# Reading the interface between a minibinder and a pearl oyster C1q domain

The starting design is a helical minibinder of 92 residues, modelled against a C1q domain-containing protein from Pinctada imbricata. Its fourth and fifth helices lie across a patch made mostly of target loops. All structures and binding effects here are computed rather than measured, and they may be mistaken.

Target sequence: MLISISEGNRTIAFTVSTSIILRNYNNKIIKYDKVLTNKGSAYNTNTGIFTCPTTGTYVFTWSTMSGVYSNICDATIYHNGNGLLLSSSNEGGGSYEEVASNTLVLTMAVGDRVWIQTGTGTFCNGYPWTGFSGWKI

Starting binder sequence: SEELIKALEAILKSDILKKMSEKEAIAFIKILIDAQKEVIADDSISNKTKDKILRLMNAIIHMLEKKNPNNKEIQKLHDEFMKKRAKFVLSQ

Folding the sequences together gives this model.
């Protein structure tokens, strides 16, 4: 009988959010400080960076919600300093918030880093409208 | 609650908000936060209608913050409004 030794040591999954609204938070790593799940402790709340603890295929998803009246929350997922996909919440002058999300599936090596970084972040709403999740398949 | 929606919409379409001083804006946001509490607690108002009312109030607060972008008290009050709105959203 094969023992499931690796299951406890290989559960890598997180869901995090922000406890505050980010105002004029431009070109900065989002440090999600509200932890809903952080199995394997690979996401660091102090840096906002997920560091890959074991080689494999990972799924990441993140969401943003802008303010209104030309408020923007654009957030890009980065892998090792390279921006790959954008979630753009760009309310162009109306009175309703815009919500956006995106998903990245990526093969990662040990030590690879992933984070969410704003481009234009004039008003980024926090919990419960926004989040960043990742898990190993 | 239809009358409240019409009043909030009228405020947004008028120039009243543009003419408010910082002191007047702070006072008005506090009134909106008190009204928010009453709207959330009023079981005669559907959750859909409550959400619409809270969106209109938020639009007013956003306009007042945009006019006063460095006012920390207005930012604090906007945060307070959004925390209460978040609790309502999660309770549904």
């Amino acid at each position: 009988m094969l023992i499931s030794i690796s299951e406890g040591n290989r559960t890598i999954a997180f869901t995090v959010s922000t406890s505050i609204i980010l105002r004029n938070y431009n070109n900065k790593i989002i440090k999600y400080d509200k932890v809903l799940t952080n199995k394997g402790s690979a996401y660091n709340t102090n840096t906002g960076i997920f560091t890959c603890p074991t080689t494999g295929t990972y799924v990441f998803t993140w969401s943003t919600m802008s303010g209104v009246y030309s408020n923007i929350c654009d957030a890009t997922i980065y892998h090792n300093g390279n921006g790959l996909l954008l979630s753009s919440s760009n309310e162009g002058g109306g009175s309703y918030e815009e919500v956006a999300s995106n998903t990245l599936v990526l093969t990662m090596a040990v030590g690879d880093r992933v984070w969410i970084q704003t481009g234009t972040g004039t008003f980024c709403n926090g919990y419960p409208w926004t989040g960043f999740s990742g898990w190993k398949i | 609650s239809e009358e409240l929606i019409k009043a909030l919409e009228a405020i947004l379409k008028s120039d009243i908000l543009k003419k408010m001083s910082e002191k007047e804006a702070i006072a008005f946001i506090k009134i909106l936060i008190d009204a928010q509490k009453e709207v959330i607690a009023d079981d005669s108002i559907s959750n859909k209608t409550k959400d619409k009312i809270l969106r209109l109030m938020n639009a007013i607060i956003h306009m007042l913050e945009k006019k006063n972008p460095n006012n920390k008290e207005i930012q604090k009050l906007h945060d307070e409004f959004m925390k209460k709105r978040a609790k309502f959203v999660l309770s549904q």

On helix 4, the binder's A59, H62, M63 and K66 gather around the target's Y69. On helix 5, its M82, A86 and L90 follow a surface formed by the target's I21, Y127, P128 and W129. Salt bridges join the binder's E65 and D79 to target R23, and its R55 and R85 to target E97.

Every mutation is in the binder. Each mutant is built on, and compared with, the current lead, meaning the best design up to that point.

## 1. D79→R

D79, on helix 5, forms a salt bridge with the target's R23. What happens to predicted affinity when D79→R is introduced?

It falls sharply, and the model can no longer place the binder reliably. The likely cause is that an attraction has become a repulsion, with one arginine facing another. The starting design remains the current lead.

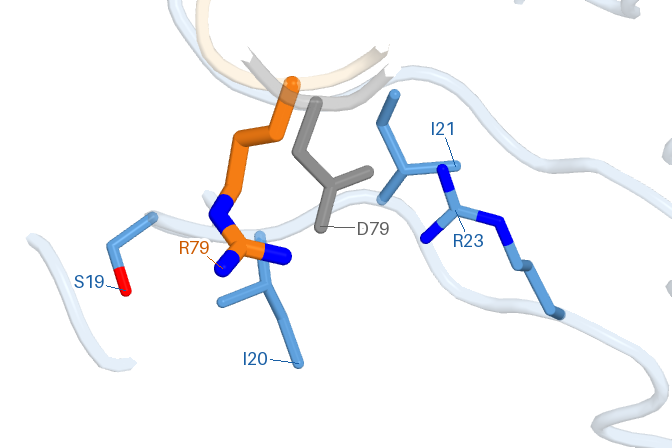
D79→R beside target S19, I20, I21 and R23, with the old side chain in gray, the new one in orange and target residues in blue. Dashes in these pictures mark polar contacts in a single prediction; the text counts only contacts that most of the models share.

## 2. K83→E

K83, on helix 5, makes no lasting contact with the target. What is the predicted effect of K83→E on binding?

Neutral. The glutamate finds no steady partner either, which probably explains why reversing the charge matters so little. The mutation is not kept.

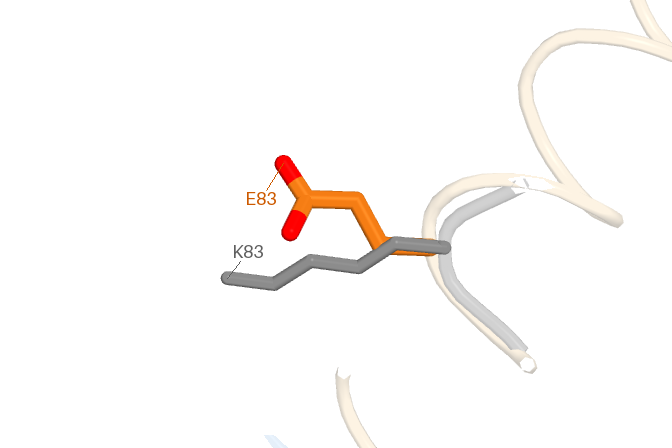
K83→E, with no target residue near enough to be drawn.

## 3. K66→Q

K66, on helix 4, hydrogen-bonds to the backbone of target Y69. How does K66→Q affect the computed thermodynamic favourability of binding?

It is essentially unaffected. Glutamine makes the same bond, so a neutral donor seems to serve as well as a charged one. Nearby, the binder's H62 trades its contact with Y69 for a hydrogen bond to the backbone of target V68. The current lead stays.

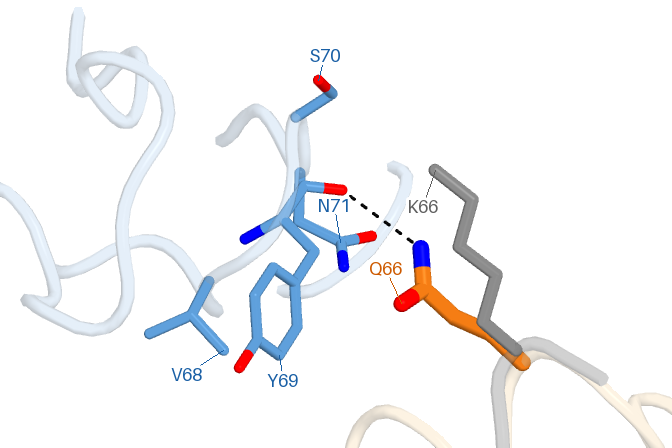
K66→Q with target V68, Y69, S70 and N71.

## 4. A59→N

The small A59, on helix 4, rests against target Y69. What becomes of predicted affinity with A59→N?

It rises. Asparagine keeps the Y69 contact and adds a hydrogen bond to the backbone of target S95, while the binder's R55 exchanges its salt bridge with target E97 for a hydrogen bond to Y96. A modestly longer, polar side chain plausibly helps by reaching both loops. This mutant becomes the current lead.

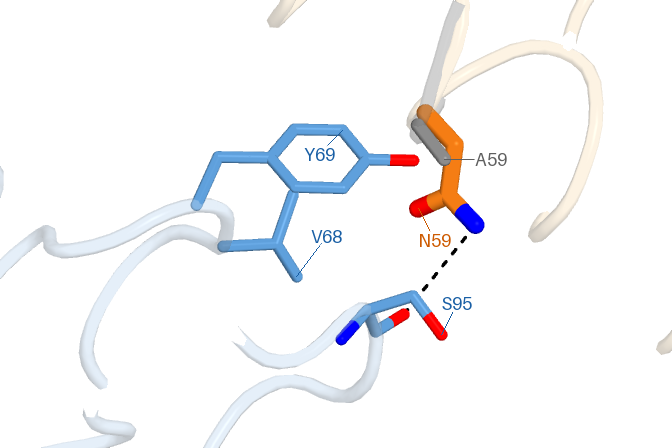
A59→N among target V68, Y69 and S95.

## 5. N59→A/M82→W

N59 touches target Y69 and bonds to S95, while M82, on helix 5, nestles against target I21 and W129. What is the expected effect of N59→A/M82→W on binding?

Strongly negative, with no dependable bound arrangement emerging. Restoring alanine makes this the starting design plus M82→W, so the collapse points to tryptophan. Its rigid double ring probably cannot fit where a flexible methionine does. Both mutations are dropped.

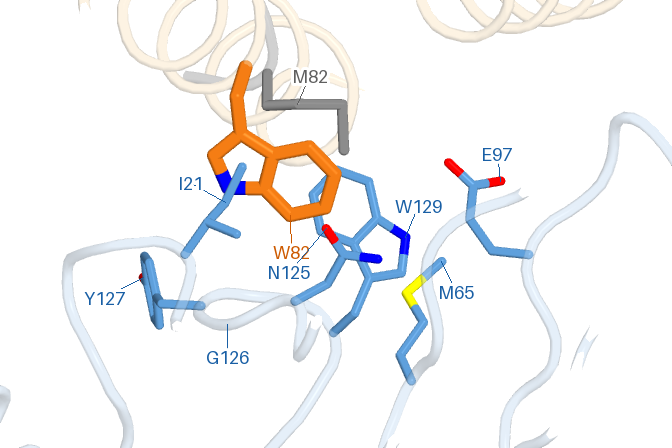
M82→W with target I21, M65, E97, N125, Y127 and W129.

## 6. K83→E/A86→G

On helix 5, K83 has no regular partner, and A86 lies against target P128 and W129. How does the modelled favourability of binding respond to K83→E/A86→G?

It goes up. E83 now meets target Y127, and G86 only grazes P128 and W129. The binder's D79 gains contact with target I20 and I21, and H62 bonds to the V68 backbone, although L90 loses Y127.

Removing a methyl group may let helix 5 settle differently. K83→E alone changed little earlier, but A86→G is never tested alone, so the gain may need both. The pair joins the current lead.

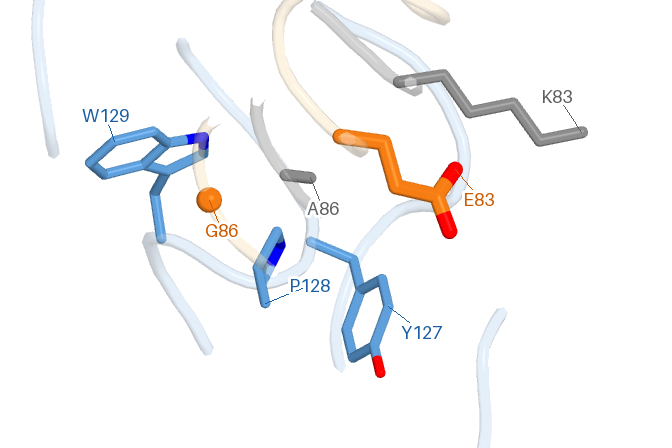
K83→E/A86→G next to target Y127, P128 and W129.

## 7. E65→K/G86→R

E65, on helix 4, lies against target R23 and forms a salt bridge with it, while G86 skims target P128 and W129. Where does predicted affinity go with E65→K/G86→R?

It drops steeply, and the binder's position becomes uncertain. Lysine would put a positive charge beside R23, and arginine would need room where glycine needs almost none. Either could be responsible, and neither is kept.

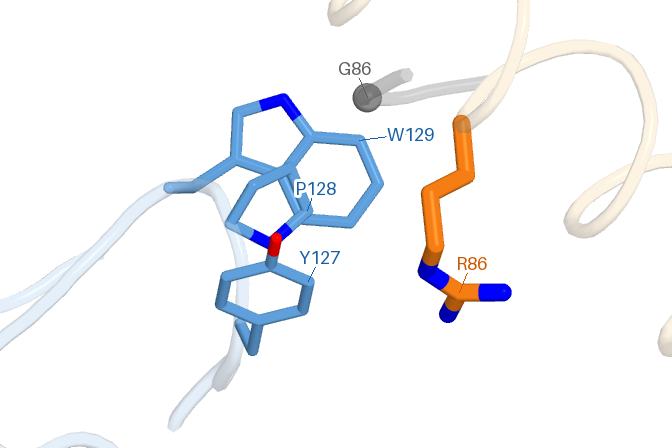
G86→R facing target Y127, P128 and W129.

## 8. N59→A/Q75→A

In the current lead, N59 touches target Y69 without a steady bond to S95. Q75, on helix 5, leans on target R23 and hydrogen-bonds to it through the binder's backbone. How is N59→A/Q75→A predicted to affect binding?

Negatively. Both alanines keep these interactions, so the contacts do not explain the loss. It agrees with the earlier advantage of asparagine at 59, but Q75→A may contribute too. The current lead stands.

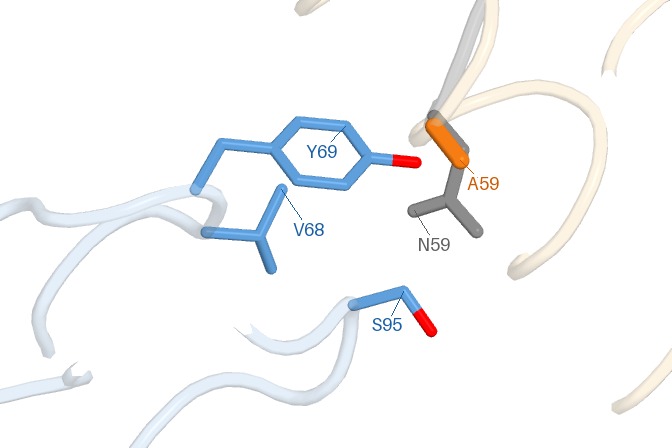
N59→A near target V68, Y69 and S95.

## 9. N59→F/D79→T

N59 sits against target Y69, and D79 touches target I20 and I21 while pairing with R23. How is the computed favourability of binding affected by N59→F/D79→T?

It goes down. F59 spreads across target V68, Y69, G94 and S95, and the binder's K66 gains side-by-side contact with Y69 as H62 loses it. T79 merely brushes target S19, I21 and R23. The lost salt bridge is a plausible cause, though the bulky phenylalanine cannot be cleared of blame. The mutant is set aside.

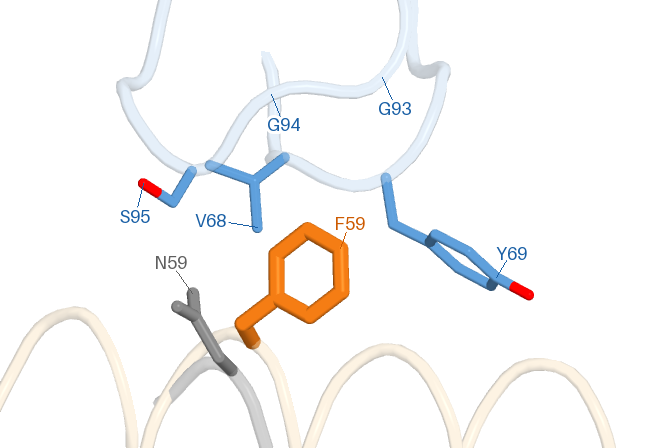
N59→F with target V68, Y69, G93, G94 and S95.

## 10. M82→H

M82 fits against target I21 and W129, and its backbone hydrogen-bonds to W129. What happens to predicted affinity when M82→H is introduced?

It falls a long way. Yet histidine keeps those contacts and adds hydrogen bonds to target N125 and W129. The binder's N59 and K66 also regain their bonds to the target backbone, while H62 loses its bond to V68 and D79 loses I20.

Extra hydrogen bonds may not repay the cost of burying a polar ring in a greasy spot. Taken with tryptophan, this suggests that the site prefers a flexible, nonpolar chain. Methionine stays.

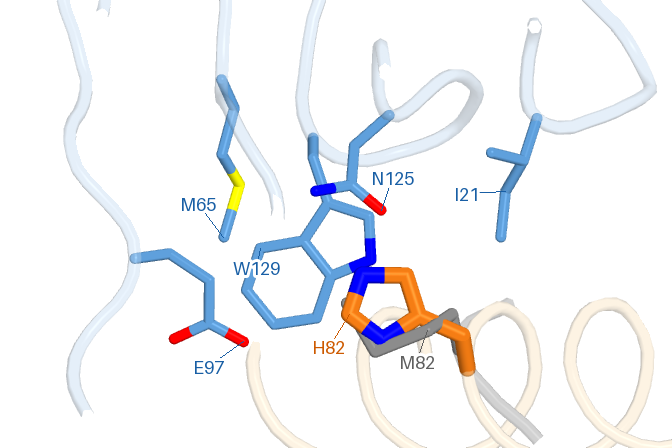
M82→H among target I21, M65, E97, N125 and W129.

## 11. E65→Q/D79→E

E65 and D79 both form salt bridges with target R23, and D79 also touches target I20 and I21. What is the predicted effect of E65→Q/D79→E on binding?

Strongly negative. Q65 holds R23 by a hydrogen bond only. E79 keeps the salt bridge and both isoleucine contacts, and adds a bond to the I21 backbone. Losing a charge or lengthening an acid could upset the arrangement around R23, but the contacts hardly account for so large a loss. Neither mutation is retained.

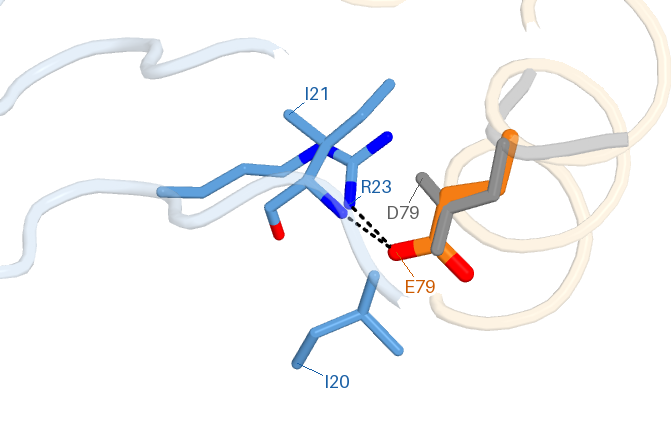
D79→E beside target I20, I21 and R23.

## 12. R55→E/D79→K

R55, on helix 4, lies along target Y96, and D79 contacts target I20, I21 and R23. How does the modelled favourability of binding change with R55→E/D79→K?

It goes far down, and no trustworthy complex is predicted. Lysine probably repels R23, as arginine at 79 appeared to. E55 may also be unwelcome near target E97, though its share cannot be separated. The current lead is unchanged.

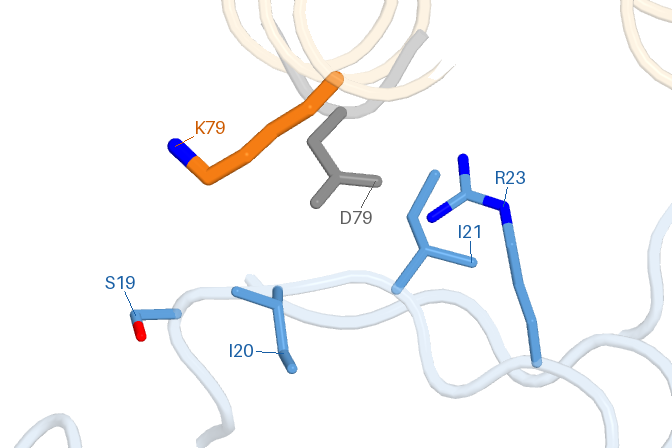
D79→K with target S19, I20, I21 and R23.

## 13. H62→M/L90→I

H62, on helix 4, touches target G67, V68, Y69 and F123 and bonds to the V68 backbone. L90, near the end of helix 5, rests on target P128. What does H62→M/L90→I do to predicted affinity?

Affinity rises. M62 keeps the same neighbours without the hydrogen bond, and I90 still meets P128. The binder's K66 now both lies against Y69 and bonds to its backbone. Methionine may mould to this largely nonpolar patch better than histidine, but isoleucine could equally contribute. Both mutations enter the current lead.

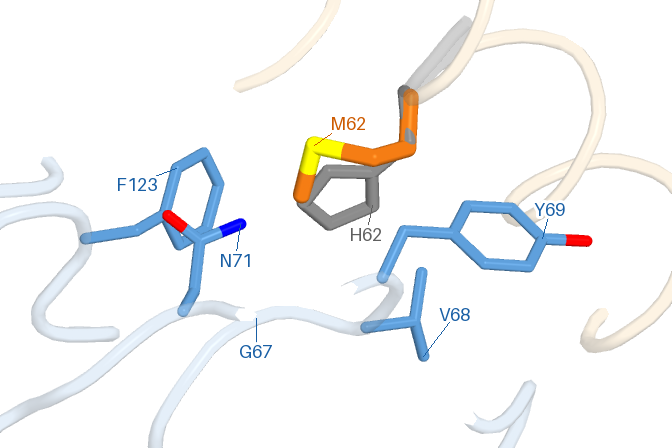
H62→M with target G67, V68, Y69, N71 and F123.

## 14. M63→V/K87→R

M63, on helix 4, touches target Y69, and K87, on helix 5, lies against target Y127. What is the expected effect of M63→V/K87→R on binding?

Neutral. Valine still reaches Y69, while arginine makes only glancing contact with Y127 and P128. Each mutation preserves the general character of its side chain, which may be enough here. The current lead holds.

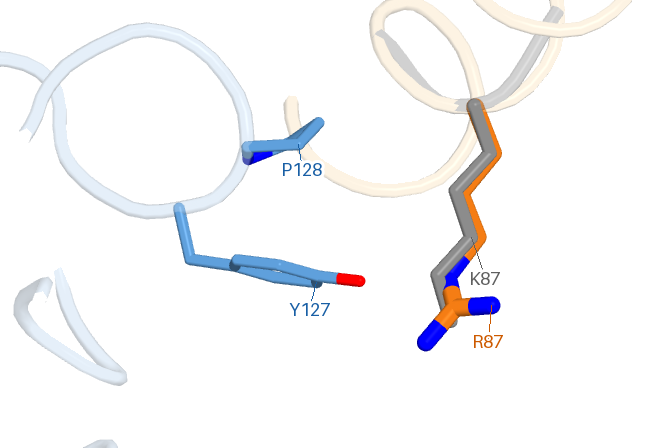
K87→R near target Y127 and P128.

## 15. K66→Q/K87→R

K66 lies against target Y69 and bonds to its backbone, while K87 touches target Y127. How is the computed favourability of binding affected by K66→Q/K87→R?

It is about the same. Q66 keeps the hydrogen bond but gives up the close packing, and R87 only brushes Y127 and P128. The packing of these lysines appears to add little, and the mutant is not adopted.

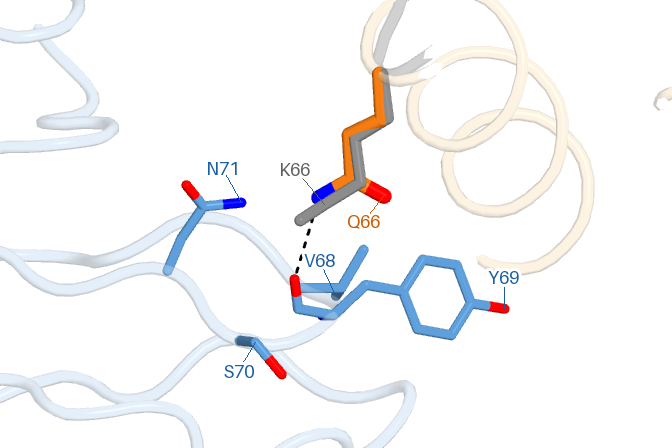
K66→Q alongside target V68, Y69, S70 and N71.

## 16. R85→E

R85, on helix 5, forms a salt bridge with target E97 and rests against W129. What happens to predicted affinity with R85→E?

It falls. Glutamate still touches W129, but the salt bridge is gone and one acid now sits near another. Since the packing survives, charge is the likely explanation. Arginine stays.

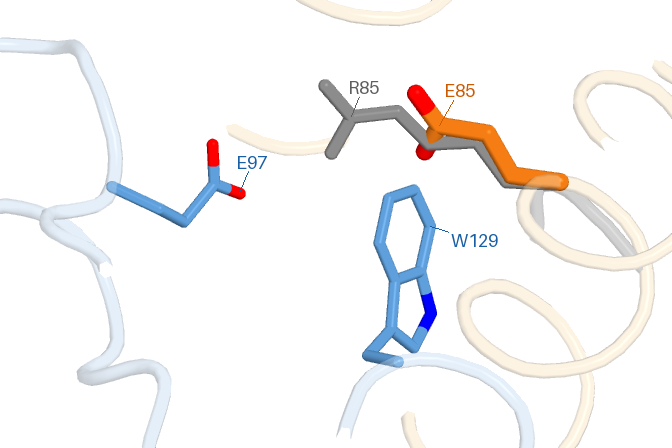
R85→E with target E97 and W129.

## 17. K66→Q

With M62 now nearby, K66 both flanks target Y69 and bonds to its backbone. What is the predicted effect on binding of K66→Q alone in this setting?

Neutral. Glutamine preserves the hydrogen bond and loses the packing. As before, the position seems to be satisfied by a donor, charged or not. The current lead keeps its lysine.

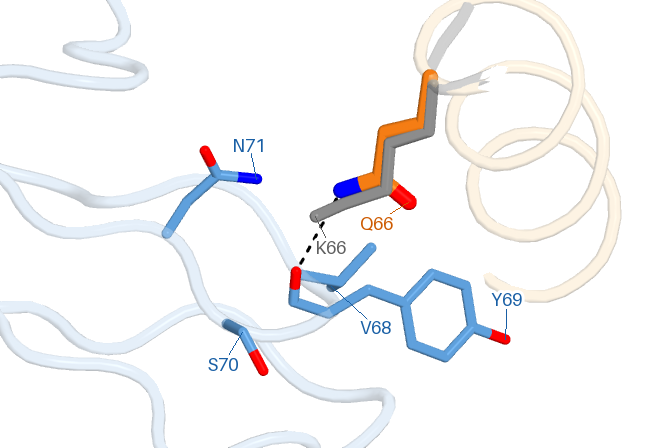
K66→Q next to target V68, Y69, S70 and N71.

## 18. K87→R

K87 rests against target Y127. How does K87→R, taken alone, affect the modelled favourability of binding?

It is practically unaffected. Arginine only grazes Y127 and P128, as it did in the double mutants, suggesting that this contact is peripheral. The mutation is not carried forward.

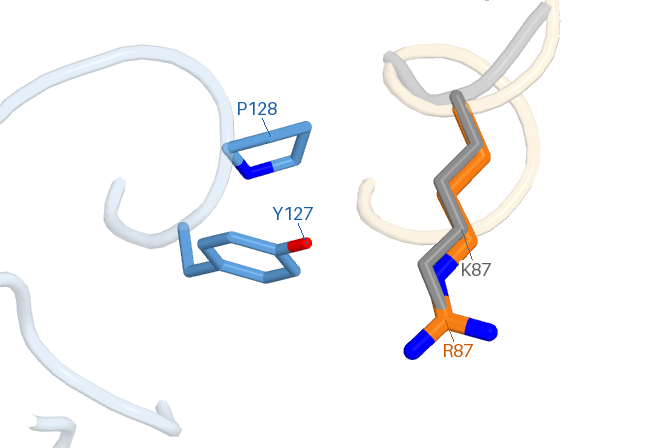
K87→R beside target Y127 and P128.

## What this target wants from a binder

The best design is mutant 13, which carries A59→N/H62→M/K83→E/A86→G/L90→I relative to the start. It is predicted to bind far better than the starting design, and its interface is modelled with confidence.

Final binder sequence: SEELIKALEAILKSDILKKMSEKEAIAFIKILIDAQKEVIADDSISNKTKDKILRLMNNIIMMLEKKNPNNKEIQKLHDEFMEKRGKFVISQ

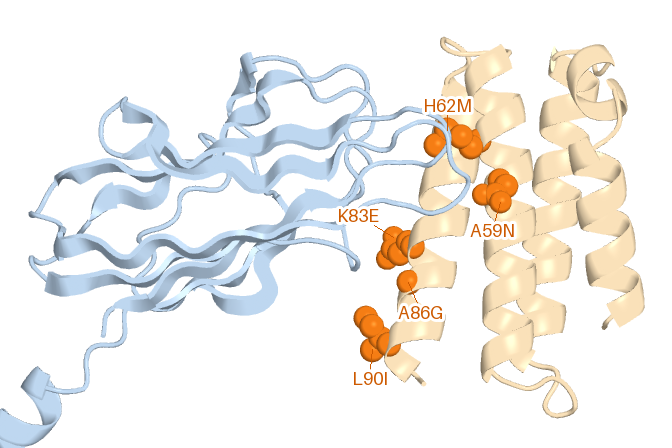
The whole final complex, with the target in pale blue, the binder in pale orange and side chains that differ from the start as orange spheres.

The predictions favour matching the target's charges. Its R23 is held by the binder's E65 and D79, and every mutant that alters either fares worse, although only D79→R is tested alone. Its E97 is better served by arginine than by glutamate at binder position 85.

They also favour flexible, nonpolar side chains on the greasy patches: methionine at 82 against target I21 and W129 and, as part of a paired change, methionine at 62 against V68, Y69 and F123. Around Y69, asparagine is preferred to alanine at binder position 59, and either lysine or glutamine at 66 can bond to the backbone. Along the target's Y127 to W129 loop, the favoured combination is glutamate at 83, glycine at 86 and isoleucine at 90, with their separate shares unresolved. Positions 63 and 87 appear to tolerate conservative swaps.

The predictions argue against positive charge facing R23, an acid facing E97, rings at position 82 and, less certainly, bulk at 86. They also warn against trusting added hydrogen bonds when the side chain that makes them is a poor match for its surroundings.